Student: The target is toluene-4-monooxygenase system protein D: MKNPVGPILRMGDEVEQVIAAIEDDNPDKEIEVVDRGAYVRVQGEDRVVLTEETLRRYLGSEFEIRSLETMMSSFAGRAITTSGAIVWERISARKAAAAGKGVRA

The starting nanobody, numbered sequentially along its chain, is: QGQLVESGGGLVQPGGSLRLSCADAGSSSISLVMGWYRQAPGKERELVARITLTGRTYYADFVKGRFTISRDNAKSTLYLQMNSLKPEDTAMYYCAKIRRRNLNPEVSYWGQGTRVTVSA

Co-folded model of the target and the binder:
């Protein structure tokens, strides 16, 4: 995997349902799971989407996507939150180059 | 994603034991759910056992305590300990990556299989 992106989740009771929801929301991607004991890295190439709608299918109709924050210790890539989804995506080469262009006197 | 490579099959007498292994070659990652399936000649593939990331297991009724599924997540390796083998256990055994789709388990990737033959 060249540009892995996605959440790093604290190991807990609901982690399997969250991973299943991610797999459902990214049906054309291989979702890789890397177990680090206390946490689990869930990653896909370039862009991974997770919707509240799908989370609710696995975790119950009252589940709120903001509750994911208590489960998510970190993430790879850039996280973009909307009213009903979280997207993790690769950091653009243009943005990385701009960060490396720090100029001084 | 790597290639699933099964090993440990062979010829064994009734009542004997075999330990099957499945490695995800070239990858340190694992699927959330892994499983063993088998296919006897002229039959459809059937689930033998599955195991989740956190170690919860499910066994087909015909296993009746004779087989044990386990996984070593650090080595990206899945195991099936097969004891008290019977001629009816003769089949190709496949390692599988399993995902949930709309709450239903489905196989997303199959291994190539390892042959188990149980005969007198």
């Amino acid at each position: 995997m060249k540009n892995p992106v996605g959440p790093i989740l604290r190991m807990g009771d609901e982690v399997e349902q969250v991973i299943a929801a991610i797999e459902d929301d990214n049906p054309d991607k291989e979702i890789e799971v890397v177990d680090r004991g206390a946490y689990v890295r869930v990653q896909g190439e370039d862009r991974v989407v997770l919707t509240e709608e799908t989370l609710r299918r696995y975790l119950g109709s009252e589940f709120e996507i903001r509750s994911l924050e208590t489960m998510m210790s970190s993430f790879a890539g850039r996280a973009i939150t909307t009213s009903g989804a979280i997207v993790w995506e690769r950091i653009s080469a243009r943005k990385a180059a701009a960060a490396g262009k720090g100029v001084r006197a | 994603q790597g290639q699933l490579v099964e090993s440990g099959g062979g010829l064994v007498q009734p009542g004997g034991s075999l330990r099957l292994s499945c490695a995800d070659a070239g990858s340190s990652s694992i699927s959330l759910v892994m499983g063993w399936y088998r296919q006897a000649p002229g039959k459809e593939r059937e689930l033998v056992a599955r195991i989740t990331l956190t170690g919860r297991t499910y066994y087909a009724d015909f296993v009746k305590g004779r087989f044990t599924i386990s996984r070593d997540n650090a080595k990206s390796t899945l195991y099936l300990q097969m004891n008290s083998l019977k001629p009816e256990d003769t089949a190709m055994y496949y390692c599988a990556k399993i995902r949930r789709r709309n709450l239903n388990p489905e196989v997303s990737y199959w291994g190539q299989g390892t042959r188990v033959t149980v005969s007198a």

Tutor: All structures and binding outcomes here are computed, not measured.

Student: What do the binder substitutions I30->V and T54->L do in the first trial?

Tutor: I30 pairs backbones with target V33, while T54 hydrogen-bonds to target E16 through both backbone and side chain. The variant ranks better and becomes the working design. V30 keeps the pairing, L54 loses the side-chain bond, and binder R99 and R100 gain contacts with target P27 and E23, respectively. Neither substitution can be credited alone.

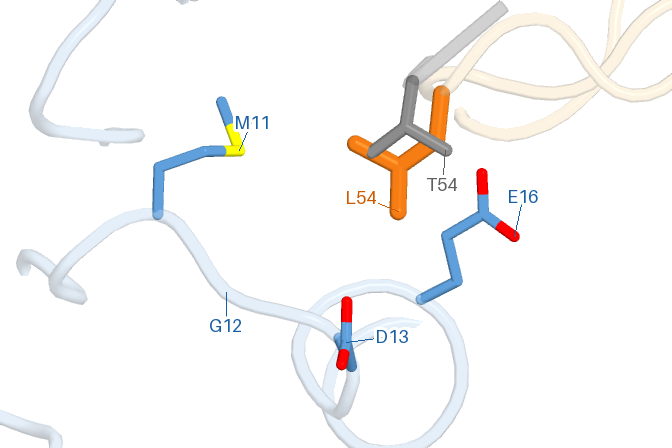
T54->L near target M11, D13 and E16, with the old side chain gray, the new one orange and target residues blue. Here and below, any dashes link polar atoms that lie close in one sampled model; the text goes by what most predictions agree on, which may be fewer bonds.

Student: What about L32->N?

Tutor: L32 rests against E16, I19 and A20 on a target helix. This ranks far better and is carried forward. N32 still touches I19 and adds a hydrogen bond to E16's backbone, suggesting that a compact polar group suits this spot.

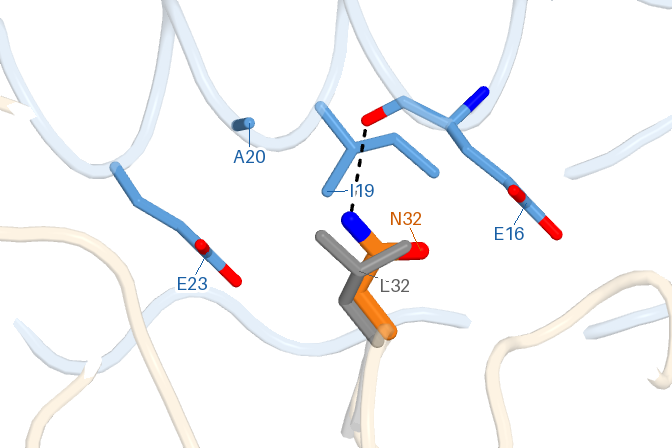
L32->N beside target E16, I19 and A20.

Student: And N32->R, replacing that partner of target E16 and I19?

Tutor: It ranks far worse, so N32 stays. Arginine forms a salt bridge with target E23, but the backbone bond disappears, and binder V30 and L53 lose their packing against target V33. The long side chain probably disturbs the neighboring fit.

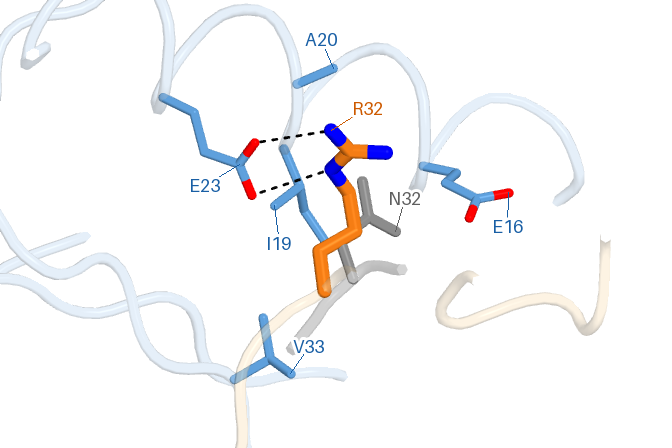
N32->R among target E16, I19, E23 and V33.

Student: How does L103->V fare?

Tutor: L103 lies against target R57 and Y58, its backbone bonded to D24. Valine ranks worse. It gains a backbone bond to Y58 but no longer touches R57, perhaps because it is too short.

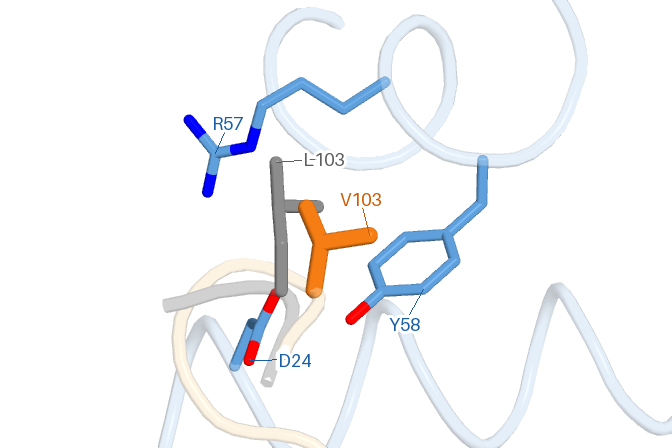
L103->V near target D24, R57 and Y58.

Student: Suppose T52->L comes with R99->K?

Tutor: T52 hydrogen-bonds to target E16, and R99 to the target backbone at E23, P27 and K29. Together the substitutions rank far worse, and no reliable pose emerges. Leucine lacks a hydroxyl, and lysine lacks arginine's broad array of donors; either loss could matter.

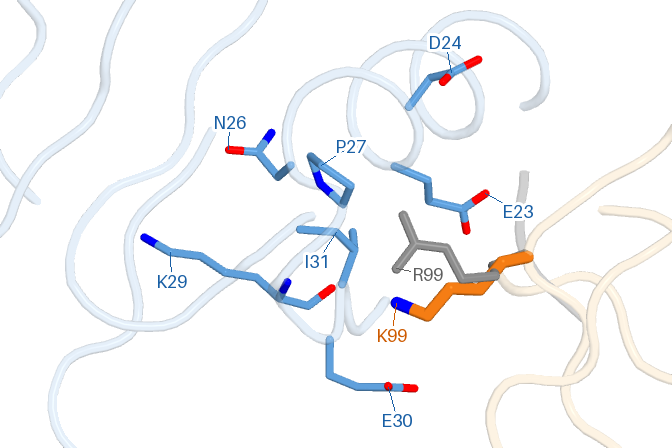
R99->K, overlaid on the earlier pose, near target E23, P27 and K29.

Student: What happens with R101->K?

Tutor: R101 touches target P27 and bonds to its backbone. The ranking is about unchanged, and R101 stays. Lysine keeps the packing without the hydrogen bond, so that bond seems dispensable.

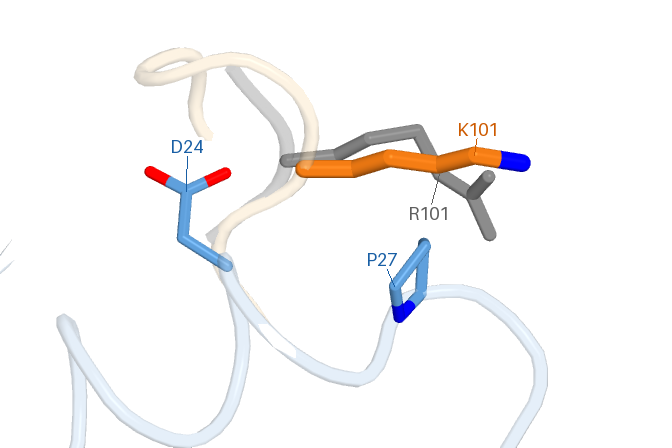
R101->K beside target D24 and P27.

Student: And T52->V, where threonine bonds to target E16?

Tutor: That ranks far worse, with the binder's placement uncertain. Valine has nearly threonine's shape but a methyl in place of the hydroxyl, which points to the hydrogen bond as important.

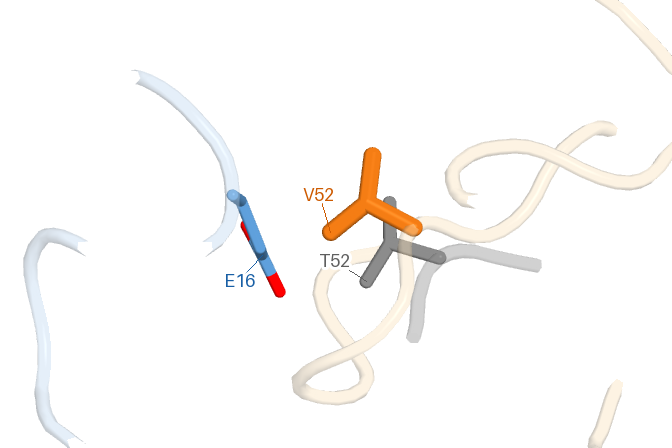
T52->V beside target E16.

Student: What comes of combining N32->R, G55->H and N102->Y?

Tutor: N32 contacts target E16 and I19, G55 grazes E16, and N102's backbone bonds to target D24. The trial ranks far worse. H55 finds no stable partner, Y102 trades the bond for packing against target P27, and R32 again bridges to target E23 while packing against V33 is lost. Given its result alone, R32 could explain the drop.

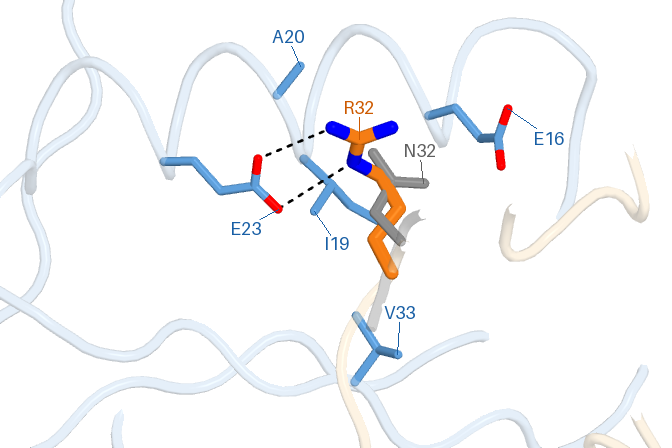
N32->R with target E16, I19, E23 and V33.

Student: How about V30->I, R56->Y and N102->G?

Tutor: V30 pairs with target V33, R56 forms a salt bridge with target E16, and N102 bonds to target D24. This ranks worse. The pose shifts, I30 loses steady contact, Y56 only rests against E16, and G102 just brushes target A20 and Y58. Losing several polar links is a plausible cause.

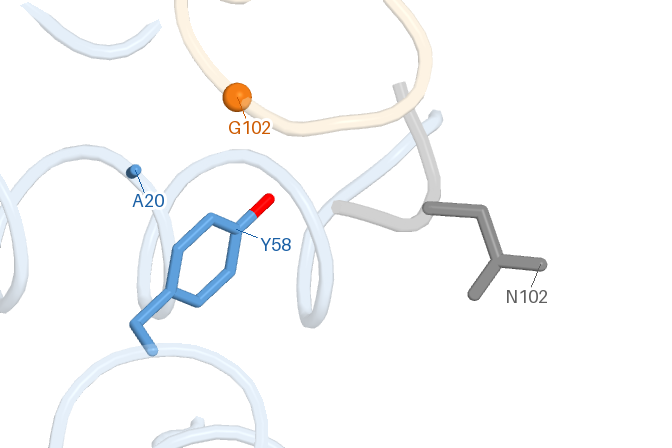
N102->G near target A20 and Y58, with the old binder overlaid on the new pose.

Student: And L53->G with R56->G?

Tutor: L53 touches target E16 and V33, and R56 pairs with E16's charge. The double glycine ranks worse. The binder adopts a different pose, with G53's backbone bonded to target D24, so the removed side chains may together help orient it.

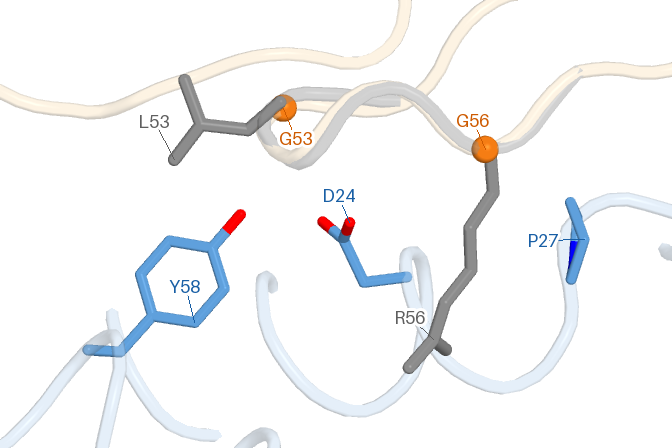
L53->G and R56->G near target D24, P27 and Y58, with the old binder overlaid on the new pose.

Student: What do R100->I, R101->Y and L103->D give?

Tutor: R100 lies against target A20 and Y58, R101 against target P27, and L103 against target R57 and Y58. The combination ranks far worse. I100 keeps its predecessor's contacts, and Y101 keeps only the packing. D103 forms a salt bridge with R57 but sits near target D24, where repulsion may outweigh that gain.

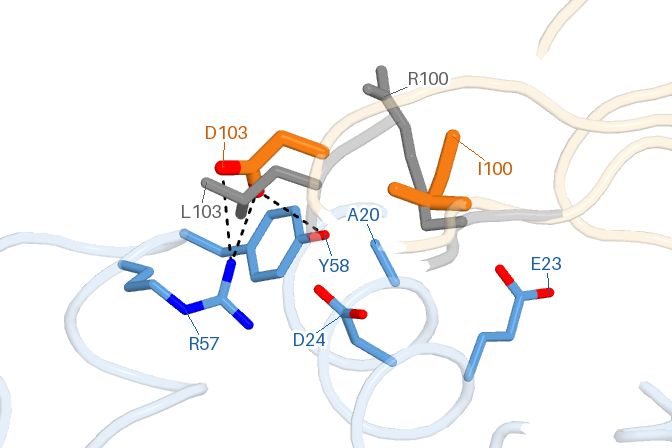
R100->I and L103->D among target A20, D24, R57 and Y58.

Student: What about K97->N?

Tutor: K97 makes only marginal contact with target E30. Asparagine ranks far worse and yields no dependable pose. So little contact doesn't explain that; lysine might supply useful charge or support the binder's CDR3 loop.

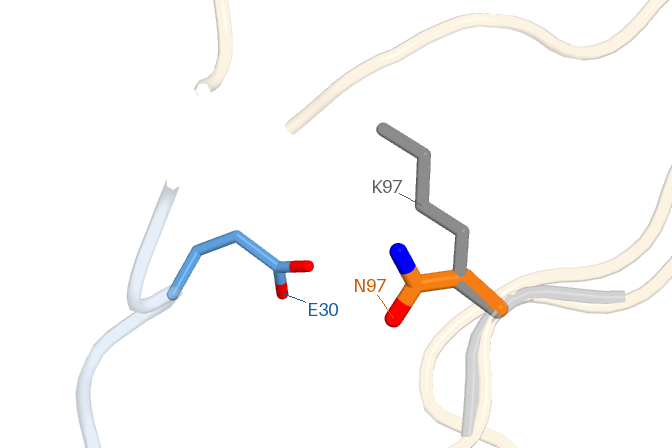
K97->N, overlaid on the earlier pose, near target E30.

Student: How do L53->H, R99->H and L103->D fare together?

Tutor: L53 contacts target E16 and V33, R99 the target backbone at E23, P27 and K29, and L103 target D24, R57 and Y58. The result ranks far worse. With no trustworthy pose and three simultaneous changes, the cause stays unresolved.

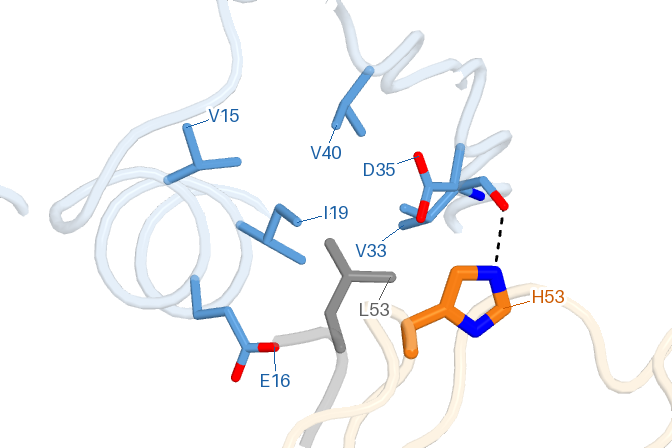
L53->H among target E16, I19, V33 and V40.

Student: And L103->R with S108->R?

Tutor: L103 leans on target R57 and Y58, while S108 has no lasting contact. The pair ranks about level with the working design and isn't kept. R103 touches both residues and bonds to R57's backbone; R108 remains unengaged. Arginine's long hydrocarbon stem may stand in for leucine.

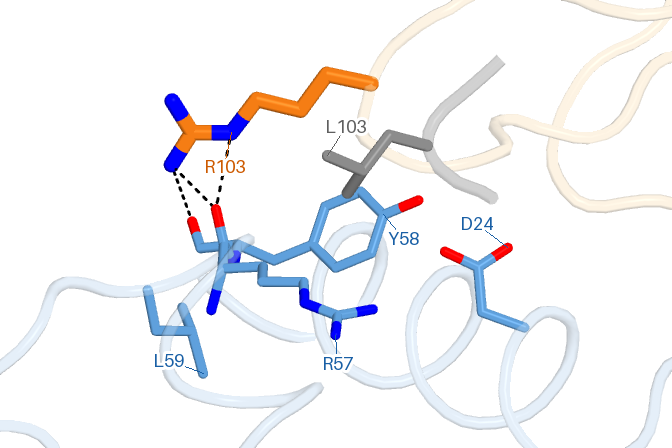
L103->R near target D24, R57 and Y58.

Student: What follows from N32->L, R100->V and L103->G?

Tutor: N32 bonds to the backbone of target E16, R100 lies against target A20 and Y58, and L103 against target R57 and Y58. This set ranks far worse. L32 loses the bond, V100 hardly reaches the target, and G103 offers only a backbone bond to Y58. Reversing the earlier gain at position 32 likely contributes, and lost packing may add to it.

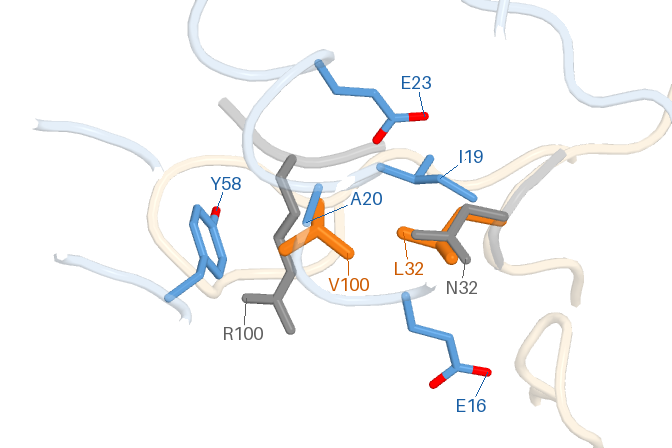
N32->L and R100->V among target E16, I19, A20 and Y58.

Student: What about S28->L, S29->T and R100->S?

Tutor: S28 has no stable partner, and S29 touches target E32. R100 meets target A20 and Y58, its backbone bonded to E23. The variant ranks better and becomes the working design. L28 stays unengaged, T29 still touches E32, and S100 retains the old contacts while adding a hydrogen bond to Y58. That bond may help, though no trial isolates it.

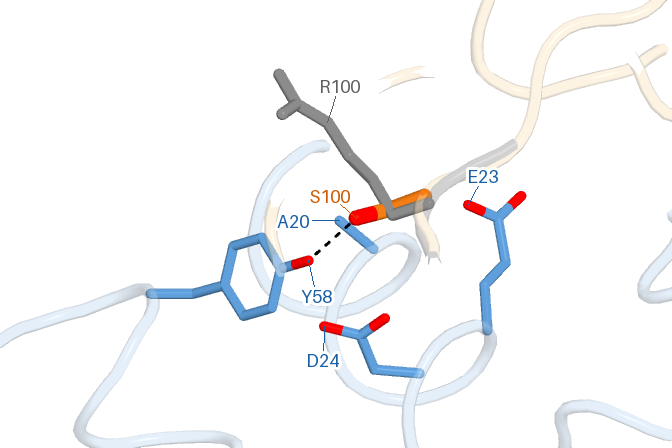
R100->S among target A20, E23, D24 and Y58.

Student: Which design ranks best overall?

Tutor: That one, ranking far better than the start, with a confidently predicted interface. It carries S28->L, S29->T, I30->V, L32->N, T54->L and R100->S: QGQLVESGGGLVQPGGSLRLSCADAGSLTVSNVMGWYRQAPGKERELVARITLLGRTYYADFVKGRFTISRDNAKSTLYLQMNSLKPEDTAMYYCAKIRSRNLNPEVSYWGQGTRVTVSA

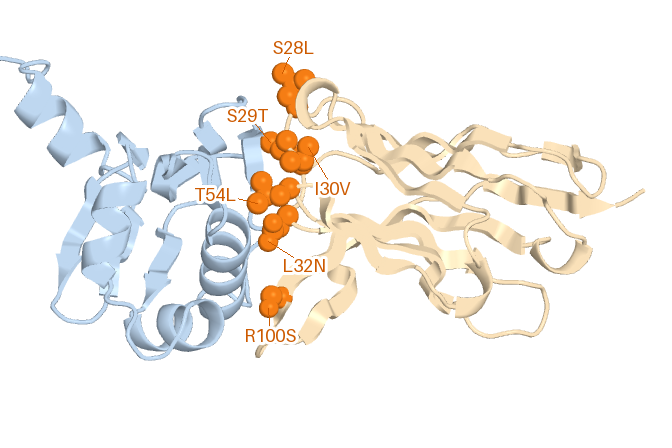
The final complex, with the target pale blue, the binder pale orange and side chains that differ from the start as orange spheres.

Student: So what does this target want from a binder?

Tutor: Around target E16, the predictions favor well-fitted polar partners: a compact amide at binder position 32, a hydroxyl at 52 and, less certainly, a positive charge at 56. Along the target strand, binder V30 pairs backbones with V33, and binder L53 adds hydrophobic packing.

In the binder's CDR3, they favor lysine at 97, probably arginine at 99 to bond with the target backbone, possibly serine at 100, and a side chain at 103 long enough to reach target R57 and Y58.

They argue against leucine or arginine at 32, losing the hydroxyl at 52, asparagine at 97 and valine at 103. Combined substitutions also caution against glycines at 53 and 56, and against an acidic side chain beside target D24.